Target, an XRE family transcriptional regulator from Campylobacter (possibly a single domain of it): MEMIEFEEVLKKTELTKRDFSGLTGVAYQTIINWGSTNKIPPWVSSWLQNYIKSKSYERVKNEVLDIEGIKGD

Starting binder, an antibody Fv: VH: QVQLQQWGAGLLKPSETLSLTCGVYGESYSGVYYSWVRQPPGKRLEWIGEIFSTGTTLYHPSLKSRVTISLDMSKNQFSLNLTSVTAADTAVYFCARSEIGLRPGLGPWGQGTLVTVSS VL: DIQMTQSPSFVSASVGDRVTITCRASQGVGKRVAWYQQKPGKAPKLVIYAASNLESGVPSRFSGSGSGTEFTLTISSLQPEDFATYYCQHTYNEVSFGQGTKLEIK

Structure prediction before any mutation:
Amino acid sequence: MEMIEFEEVLKKTELTKRDFSGLTGVAYQTIINWGSTNKIPPWVSSWLQNYIKSKSYERVKNEVLDIEGIKGD
Amino acid sequence: QVQLQQWGAGLLKPSETLSLTCGVYGESYSGVYYSWVRQPPGKRLEWIGEIFSTGTTLYHPSLKSRVTISLDMSKNQFSLNLTSVTAADTAVYFCARSEIGLRPGLGPWGQGTLVTVSS
Amino acid sequence: DIQMTQSPSFVSASVGDRVTITCRASQGVGKRVAWYQQKPGKAPKLVIYAASNLESGVPSRFSGSGSGTEFTLTISSLQPEDFATYYCQHTYNEVSFGQGTKLEIK
């Protein structure tokens, strides 16, 4: 995964590098250093893809819960 | 609803370590930032740093060498340590909470603690 | 790091006036901006989150707008209880606050 691609996916998911650091437990400086080394670990692409799927699922679930009058699940 | 209460010593001598604790009450969510913010008398708010509920930290670059923020999940508390204080560290210190995602604003806040570093 | 610059630093206005406060980020932050009201001796209170969303319990005379680098907070009809200092904040990378805008009621 290239750094440009990583940044584009972060923008599309409304995540910052700060948010990614918090969610994954990767130190923020390590993420910043990926831009300097252009060496993004292979797992990052898979993690982001699964995050996108999880967010799509939550949107559909919440729409169903709102229609049924059920909230906060 | 989540509430924050803070405590710690408010009067320090130069070179001492500032140590503050924030108790978190009613927390039920895990995607959370716990933050420290300070405000020198008559000046702007200054973000110090944060700890995410997973333990990952981020600090303001100008303070990074002196700051440690820690999370104790067993006590539902997080803390600020700031080493080698000077008069420039005199401020009201606040703890605060925010959630990850689209609602990133800081709230609720602790009540604030005035920390005075004597000259 | 990303700097937040507020203008004006000081506003003197009458009850009923429309007040607009501007915040500029040194680089793009999307919509990750919050606005706070702070009264003397109190913790800040969240007014606006995600650039334009009104926090629960905040009067509807408050509104926010902007994206990228330019953001505004507007009070459509100033009330006596709106006397305070207002701060913008970004949460894009390293959290940073603007220098504040002190609002006084004539």
């Amino acid at each position: 995964m290239e750094m440009i691609e990583f940044e584009e996916v972060l923008k599309k998911t409304e995540l910052t590098k700060r948010d990614f650091s918090g969610l994954t437990g990767v130190a923020y400086q390590t993420i910043i250093n990926w831009g300097s080394t252009n060496k993004i670990p292979p797992w990052v692409s898979s993690w982001l893809q699964n995050y996108i799927k999880s967010k799509s699922y939550e949107r559909v679930k919440n729409e169903v819960l709102d229609i049924e009058g059920i909230k906060g699940d | 609803q989540v509430q924050l209460q803070q405590w710690g010593a408010g009067l320090l001598k130069p070179s001492e370590t500032l140590s503050l604790t924030c108790g978190v009450y009613g927390e039920s969510y895990s995607g959370v930032y716990y933050s420290w913010v300070r405000q020198p008398p008559g000046k702007r708010l200054e973000w110090i740093g944060e700890i995410f509920s997973t333990g990952t930290t981020l600090y303001h670059p100008s303070l990074k060498s002196r700051v440690t923020i820690s999370l104790d999940m067993s006590k539902n508390q997080f803390s600020l340590n700031l080493t080698s204080v000077t008069a420039a560290d005199t401020a009201v210190y606040f703890c605060a909470r925010s959630e990850i995602g689209l609602r990133p604003g800081l709230g609720p806040w602790g009540q604030g603690t005035l920390v005075t570093v004597s000259s | 790091d990303i700097q937040m610059t507020q203008s004006p630093s000081f506003v003197s206005a009458s009850v009923g006036d429309r007040v607009t406060i501007t915040c500029r980020a040194s680089q793009g932050v999307g919509k990750r901006v919050a606005w706070y009201q702070q009264k003397p001796g109190k913790a800040p209170k969240l007014v606006i989150y995600a650039a334009s969303n009104l926090e629960s319990g905040v009067p509807s005379r408050f509104s926010g707008s902007g994206s990228g680098t330019e953001f505004t907070l507007t009070i459509s009809s100033l009330q006596p209880e709106d006397f305070a200092t207002y701060y913008c904040q970004h949460t894009y990378n390293e959290v940073s606050f603007g220098q504040g805008t002190k609002l006084e009621i004539k």

The site centers on a target helix running through Lys17 to Thr24, flanked by loops at Glu14 to Thr16 and Gly25 to Val26. Tyr28, Tyr51 and Lys55 lie nearby. Binder residues carry H: for the heavy chain or L: for the light, target residues have no prefix, and numbering is sequential along each chain. All structures and binding changes here are computed predictions, not observations.

At the start, H:Glu50 forms a salt bridge with Arg18, L:Arg32 forms one with Asp19, and H:Phe52 rests against Gly22 and Leu23. Each step mutates the best design so far, the incumbent, and is compared with it.

Step 1 is H:Leu58Gly, which removes a CDR-H2 side chain lying against Arg18 and Tyr28. The model finds binding about as likely as before, and the incumbent stays. Glycine makes no lasting contact, so the leucine's packing appears dispensable.

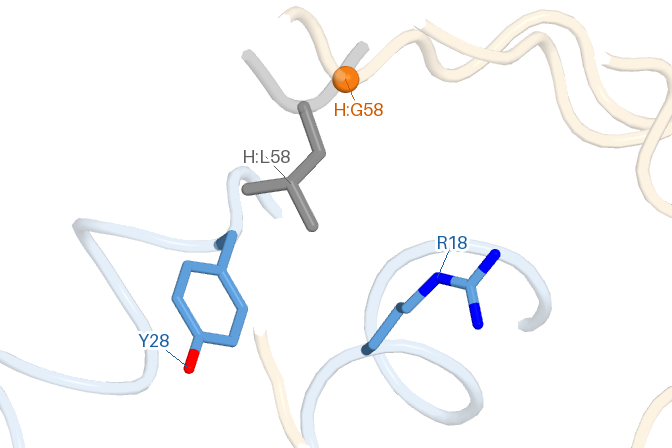
H:Leu58Gly beside Arg18 and Tyr28, with the old side chain gray, the new one orange and target residues blue. Each close-up shows one of several predicted models, with close polar atoms joined by dashes; a bond that most other predictions lack is treated as absent in the text.

In step 2, H:Thr56Lys replaces a CDR-H2 threonine that just grazes Ser21, Gly25 and Val26. The variant is expected to be a weaker binder and is dropped. The model cannot place it reliably, so there are no contacts to interpret, though a long, charged side chain may fit poorly here.

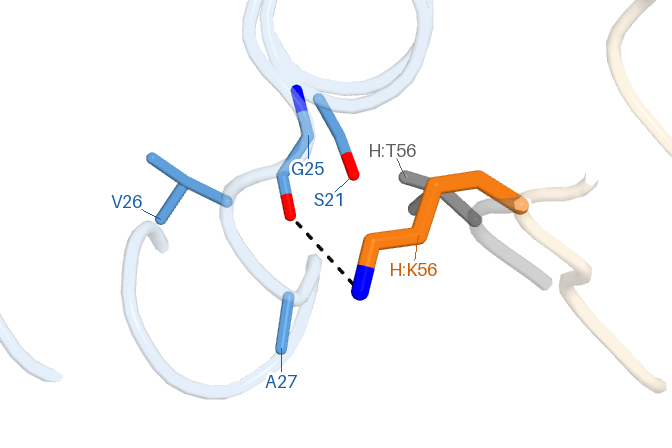
H:Thr56Lys near Ser21, Gly25, Val26 and Ala27.

Step 3 combines H:Tyr33Gln/H:Leu102Pro. The CDR-H1 tyrosine lies against Arg18 and hydrogen-bonds to its backbone and to Asp19, while the CDR-H3 leucine touches Glu14. By the model, this design is more likely to bind, and it becomes the incumbent. H:Gln33 hydrogen-bonds to Arg18, and H:Pro102 keeps the Glu14 contact. Elsewhere, H:Thr56 gains a hydrogen bond to the Gly25 backbone and H:Ile100 reaches Gly22, although H:Phe52 leaves Leu23 and L:Arg32 leaves Thr16. A smaller residue at H:33 may let the helix settle differently, and proline may stiffen its loop, but their effects cannot be separated.

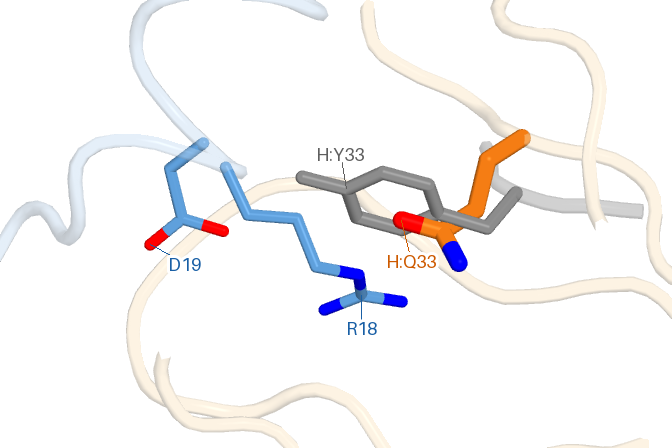
H:Tyr33Gln beside Arg18 and Asp19.

Step 4, H:Thr56Val/L:Glu94Ser, alters the threonine now bonded to Gly25 and a CDR-L3 glutamate that brushes Arg18. Expected binding is essentially unchanged, so neither mutation is kept. Valine, similar in shape to threonine, still sits on Gly25 without the hydrogen bond, and H:Thr54 now touches Gly25 too. Serine remains marginal. Packing may be enough at H:56.

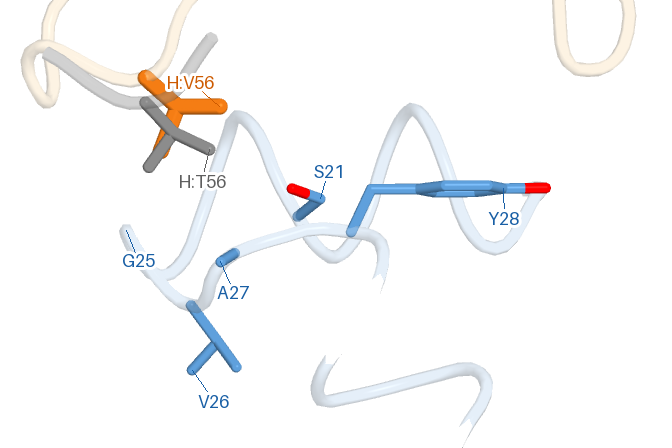
H:Thr56Val near Ser21 and the stretch from Gly25 to Tyr28.

Step 5 is H:Pro102Thr/L:Tyr92Asn. The proline contacts Glu14, and the CDR-L3 tyrosine covers Thr16 while hydrogen-bonding to it through its own backbone. The pair is less likely to bind, by the model, and is discarded. H:Thr102 has no steady partner, L:Asn92 only skims Thr16 and Arg18, and the Gly25 hydrogen bond disappears. L:Arg32 returns to Thr16, but lost packing along this loop plausibly outweighs that.

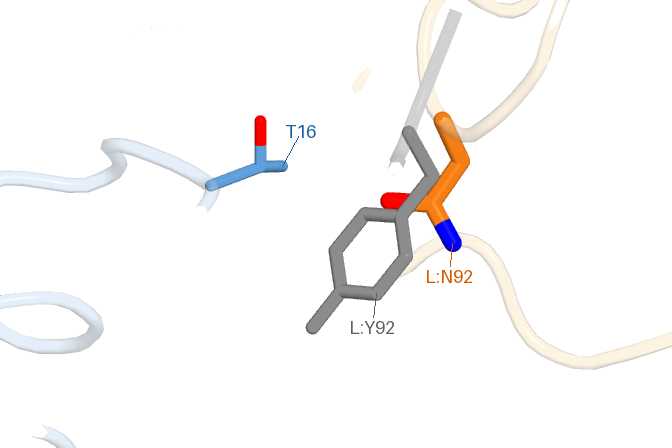
L:Tyr92Asn beside Thr16.

Step 6 tries H:Gly101Asp/L:Arg32Tyr. The CDR-H3 glycine hardly meets Leu15 and Asp19. The CDR-L1 arginine pairs with Asp19 and bonds to the Glu14 backbone, though it sits near the like-charged Arg18. A weaker binder is expected, and the incumbent holds. H:Asp101 gains a hydrogen bond to Tyr51 and a salt bridge to Lys55, but L:Tyr32 merely rests on Thr16, and H:Ile100, H:Pro102 and L:Tyr92 all lose packing. The new polar contacts apparently do not repay these losses.

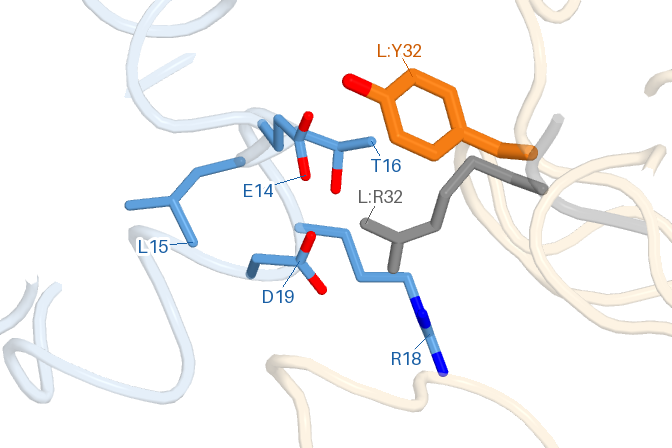
L:Arg32Tyr near Glu14, Leu15, Thr16, Arg18 and Asp19.

In step 7, L:Asn93Trp/L:Glu94Phe puts aromatic rings in CDR-L3, where the asparagine lightly touches Thr16, Lys17, Arg18 and Tyr28 and the glutamate brushes Arg18. The model rates binding less likely, and the pair is set aside. L:Trp93 bonds to Arg18 through its backbone, and L:Phe94 finds no partner. The contacts do not explain the decline, though neither ring finds a surface to cover.

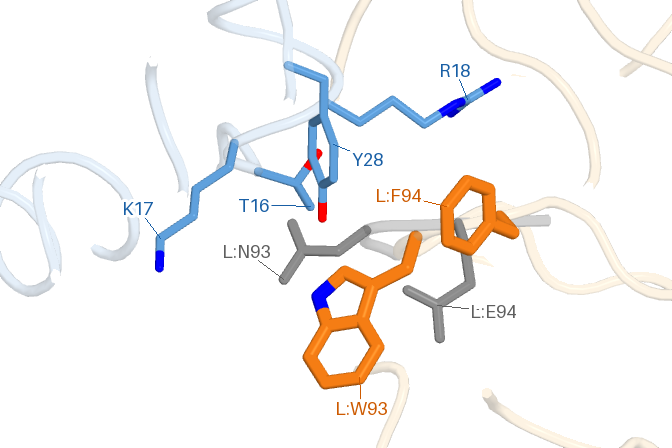
L:Asn93Trp/L:Glu94Phe near Thr16, Lys17, Arg18 and Tyr28.

Step 8, L:Asn93Leu/L:Val95Arg, changes the same asparagine and a valine at the fringe of Arg18. This variant is expected to bind more weakly and is not kept. It docks differently, with L:Leu93 on Glu8 and Lys11 and L:Arg95 near the like-charged Lys12. Repulsion from Arg18 may disfavor the original arrangement.

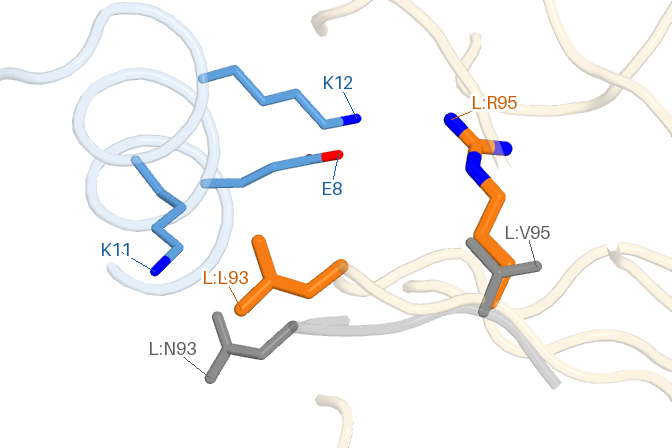
L:Asn93Leu/L:Val95Arg near Glu8, Lys11 and Lys12, with the old binder laid onto the new pose.

Step 9 is H:Gly31Glu, at a CDR-H1 position with no lasting target contact. The result is expected to be a stronger binder and takes over as incumbent. The glutamate lies along Leu23 and forms a salt bridge with Lys55. This mutation stands alone, so the credit is its own: its methylenes probably suit the leucine while its charged tip reaches the lysine.

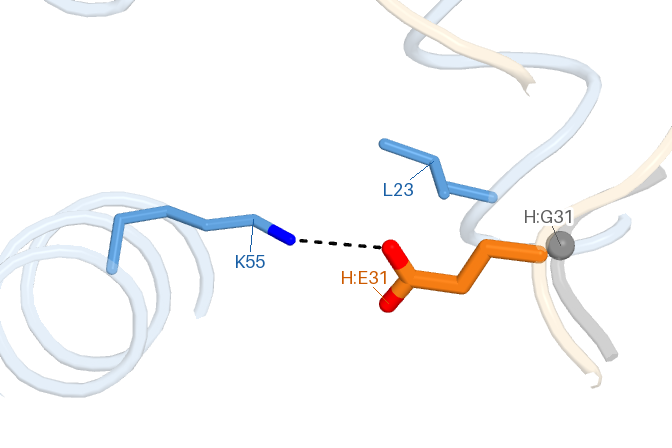
H:Gly31Glu beside Leu23 and Lys55.

Step 10, H:Gln33Asp/L:Arg32Ser, shortens the glutamine bonded to Arg18 and the arginine that holds Glu14 and Asp19. Binding becomes less likely, by the model, and the incumbent remains. H:Asp33 makes no stable contact despite its complementary charge, L:Ser32 only grazes Thr16, and H:Glu31 loses Leu23 and Lys55. As in step 6, removing L:Arg32 accompanies a decline, which suggests that it matters, although it is never changed alone.

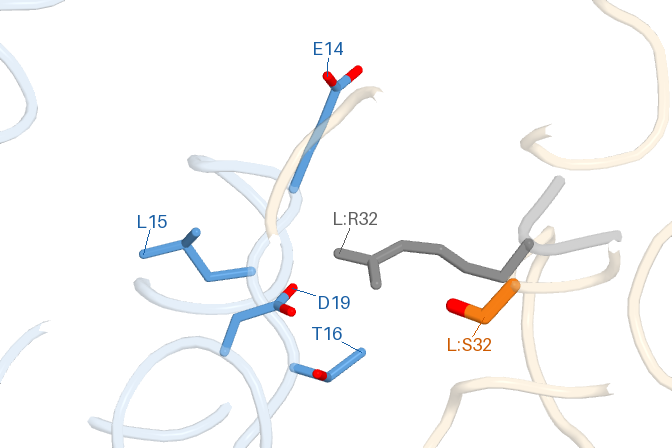
L:Arg32Ser near Glu14, Leu15, Thr16 and Asp19.

Step 11 pairs H:Leu58Asn/L:Glu94Ser. The leucine lies on Arg18 and Tyr28, and the glutamate now has no steady contact. The model finds this design more likely to bind, making it the new incumbent. H:Asn58 scarcely touches the target, and L:Ser94 has no lasting partner. The unmutated L:Asn93, however, now hydrogen-bonds to the backbone of Lys17 and Arg18 and rests against Tyr28. The benefit may therefore be indirect, although simply emptying H:58 brought no gain in step 1.

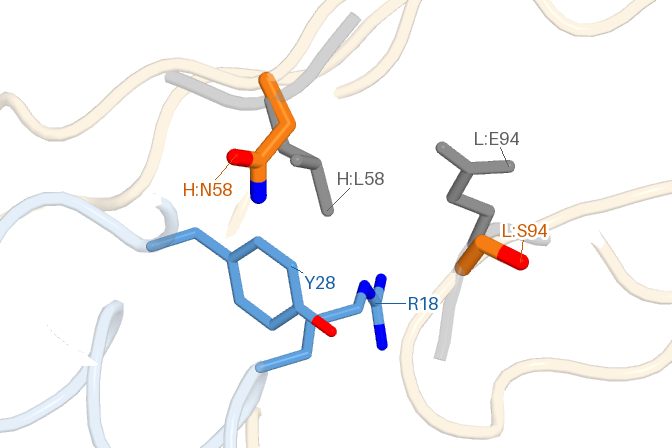
H:Leu58Asn/L:Glu94Ser near Arg18 and Tyr28.

In step 12, H:Asn58Val/H:Ile100Trp replaces that peripheral asparagine and the CDR-H3 isoleucine seated on Asp19, Gly22 and Leu23. A far weaker binder is expected, and the pair is rejected. No reliable docking emerges. One plausible reading is that tryptophan is too large for a position pressed against the helix, though the valine may contribute.

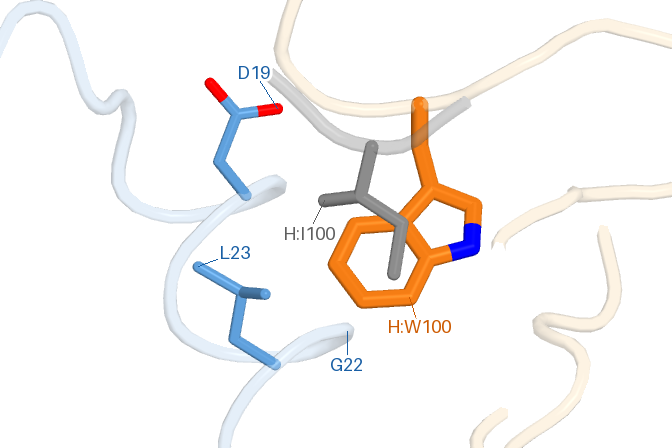
H:Ile100Trp near Asp19, Gly22 and Leu23.

Step 13 is H:Gly101Trp/L:Tyr92Asp, changing the glycine at the edge of Asp19 and the tyrosine on Thr16. By the model, the variant is much less likely to bind, so it is dropped. Tryptophan hydrogen-bonds to Glu14 and lies against it and Lys55, and aspartate still touches Thr16. Yet H:Ile100 loses Gly22 and H:Pro102 loses Glu14, just as in step 6. A side chain at H:101 may unseat its neighbors, whatever contacts it makes itself.

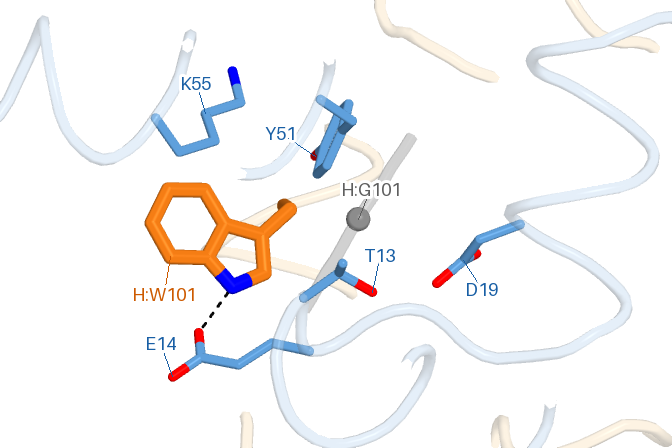
H:Gly101Trp near Thr13, Glu14, Asp19, Tyr51 and Lys55.

Step 14, H:Thr56Val/H:Ile100Val, alters the threonine bonded to the Gly25 backbone and the isoleucine on Asp19, Gly22 and Leu23. This design is expected to be a stronger binder and becomes the incumbent. H:Val56 rests on Gly25, while H:Val100 keeps Asp19 and Leu23 but gives up Gly22. H:Thr56Val was part of a neutral pair in step 4, which hints at an easier fit at H:100, but the background differs and neither mutation is isolated.

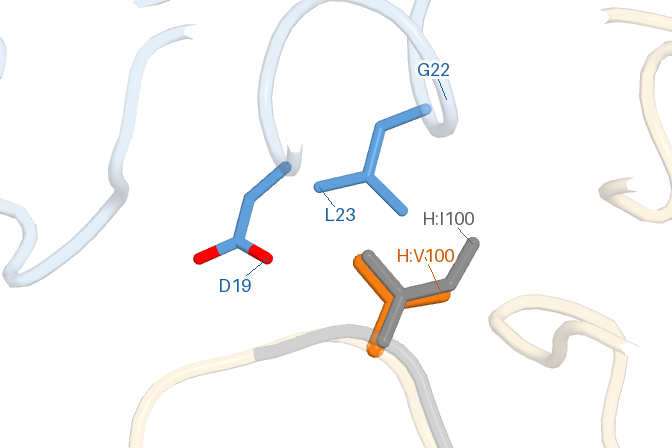
H:Ile100Val beside Asp19, Gly22 and Leu23.

Step 15 tries H:Thr54Val/H:Pro102Ala. The CDR-H2 threonine hydrogen-bonds to the Gly22 backbone and touches Leu23 and Gly25, and the proline sits on Glu14. The model makes binding far less likely, and the incumbent stands. Valine contacts Gly22 and Gly25 but has no hydroxyl to donate a hydrogen bond. Alanine hardly reaches Glu14, and L:Asn93 loses its bonds to the target backbone. Either mutation could be responsible.

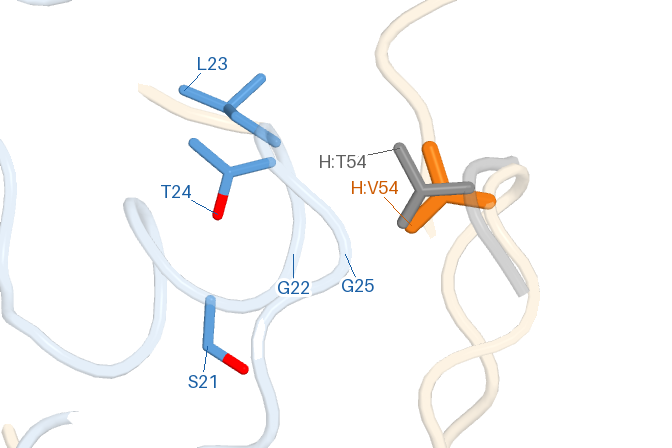
H:Thr54Val beside the stretch from Ser21 to Gly25.

Step 16 is H:Thr54Val/L:Asn93Phe, changing the same threonine along with the asparagine that holds Lys17, Arg18 and Tyr28. It is expected to be a much weaker binder and is discarded. The pose shifts, phenylalanine only brushes Arg18 and Tyr28, and L:Tyr92 loses its hydrogen bond to Thr16. The Gly22 bond is again missing. Backbone carbonyls near a helix end often lack partners, which could explain why the H:Thr54 hydroxyl seems harder to spare than that of H:Thr56.

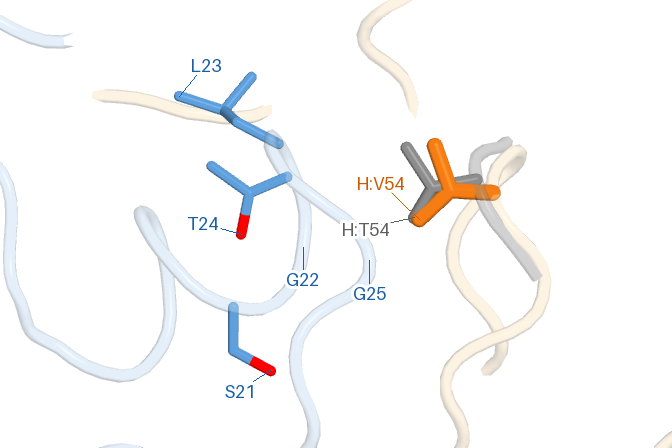
H:Thr54Val near Ser21, Gly22, Leu23, Thr24 and Gly25.

In step 17, H:Leu106Phe changes a CDR-H3 residue with no persistent target contact. Binding is about equally likely, by the model, and the incumbent is retained. Phenylalanine also stays off the target. L:Asn93 loses its contacts with Lys17, Arg18 and Tyr28 at no evident cost, a caution against leaning heavily on them to explain earlier steps.

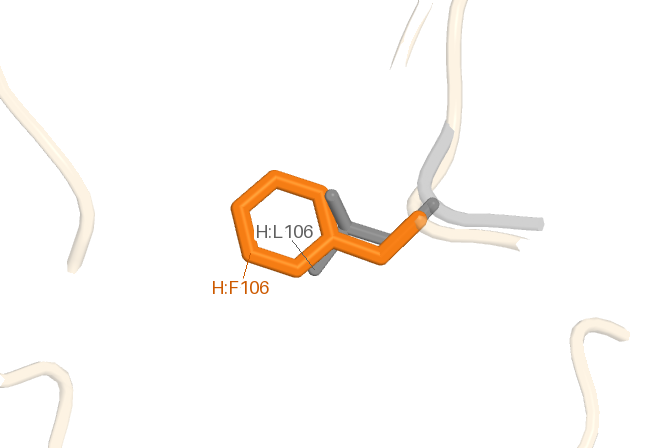
H:Leu106Phe, with no target residue close enough to be drawn.

The best design overall comes from step 14 and carries H:Gly31Glu/H:Tyr33Gln/H:Thr56Val/H:Leu58Asn/H:Ile100Val/H:Leu102Pro/L:Glu94Ser. It is expected to be a far stronger binder than the start, and its interface is modelled with confidence.

Its sequence: VH: QVQLQQWGAGLLKPSETLSLTCGVYGESYSEVQYSWVRQPPGKRLEWIGEIFSTGVTNYHPSLKSRVTISLDMSKNQFSLNLTSVTAADTAVYFCARSEVGPRPGLGPWGQGTLVTVSS VL: DIQMTQSPSFVSASVGDRVTITCRASQGVGKRVAWYQQKPGKAPKLVIYAASNLESGVPSRFSGSGSGTEFTLTISSLQPEDFATYYCQHTYNSVSFGQGTKLEIK

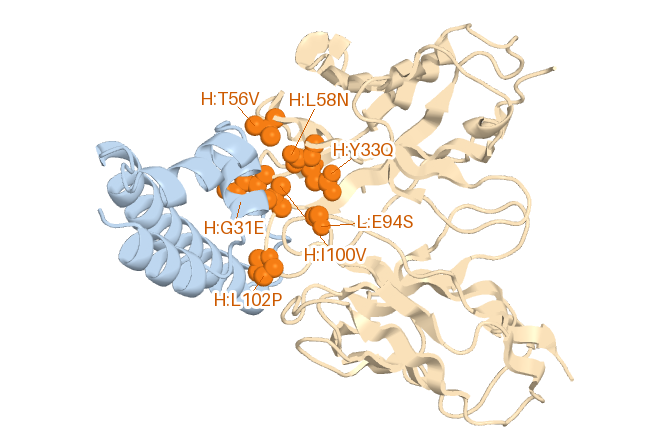
The final complex, with the target pale blue, the binder pale orange and the side chains that differ from the start as orange spheres.

For this target, the predictions favor long charged side chains that reach their opposites: H:Glu50 for Arg18, L:Arg32 for Asp19 and H:Glu31 for Lys55. Around the helix they favor close packing, with H:Phe52 on Arg18 and Gly22, a compact valine at H:100 on Asp19 and Leu23, and valine at H:56 on Gly25. H:Pro102 and L:Tyr92 cover Glu14 and Thr16. Small polar residues suit the exposed backbone, chiefly H:Thr54 at Gly22 and, less certainly, L:Asn93 at Lys17 and Arg18, while the backbone of L:Thr91 also holds Arg18.

The predictions disfavor lysine at H:56. With the caveat that these were tested in pairs, they also argue against bulk at H:100, replacing H:Gly101, large hydrophobic residues at L:93, and giving up L:Arg32 or the hydroxyl of H:Thr54. A new contact appears to help most when it leaves the existing ones in place.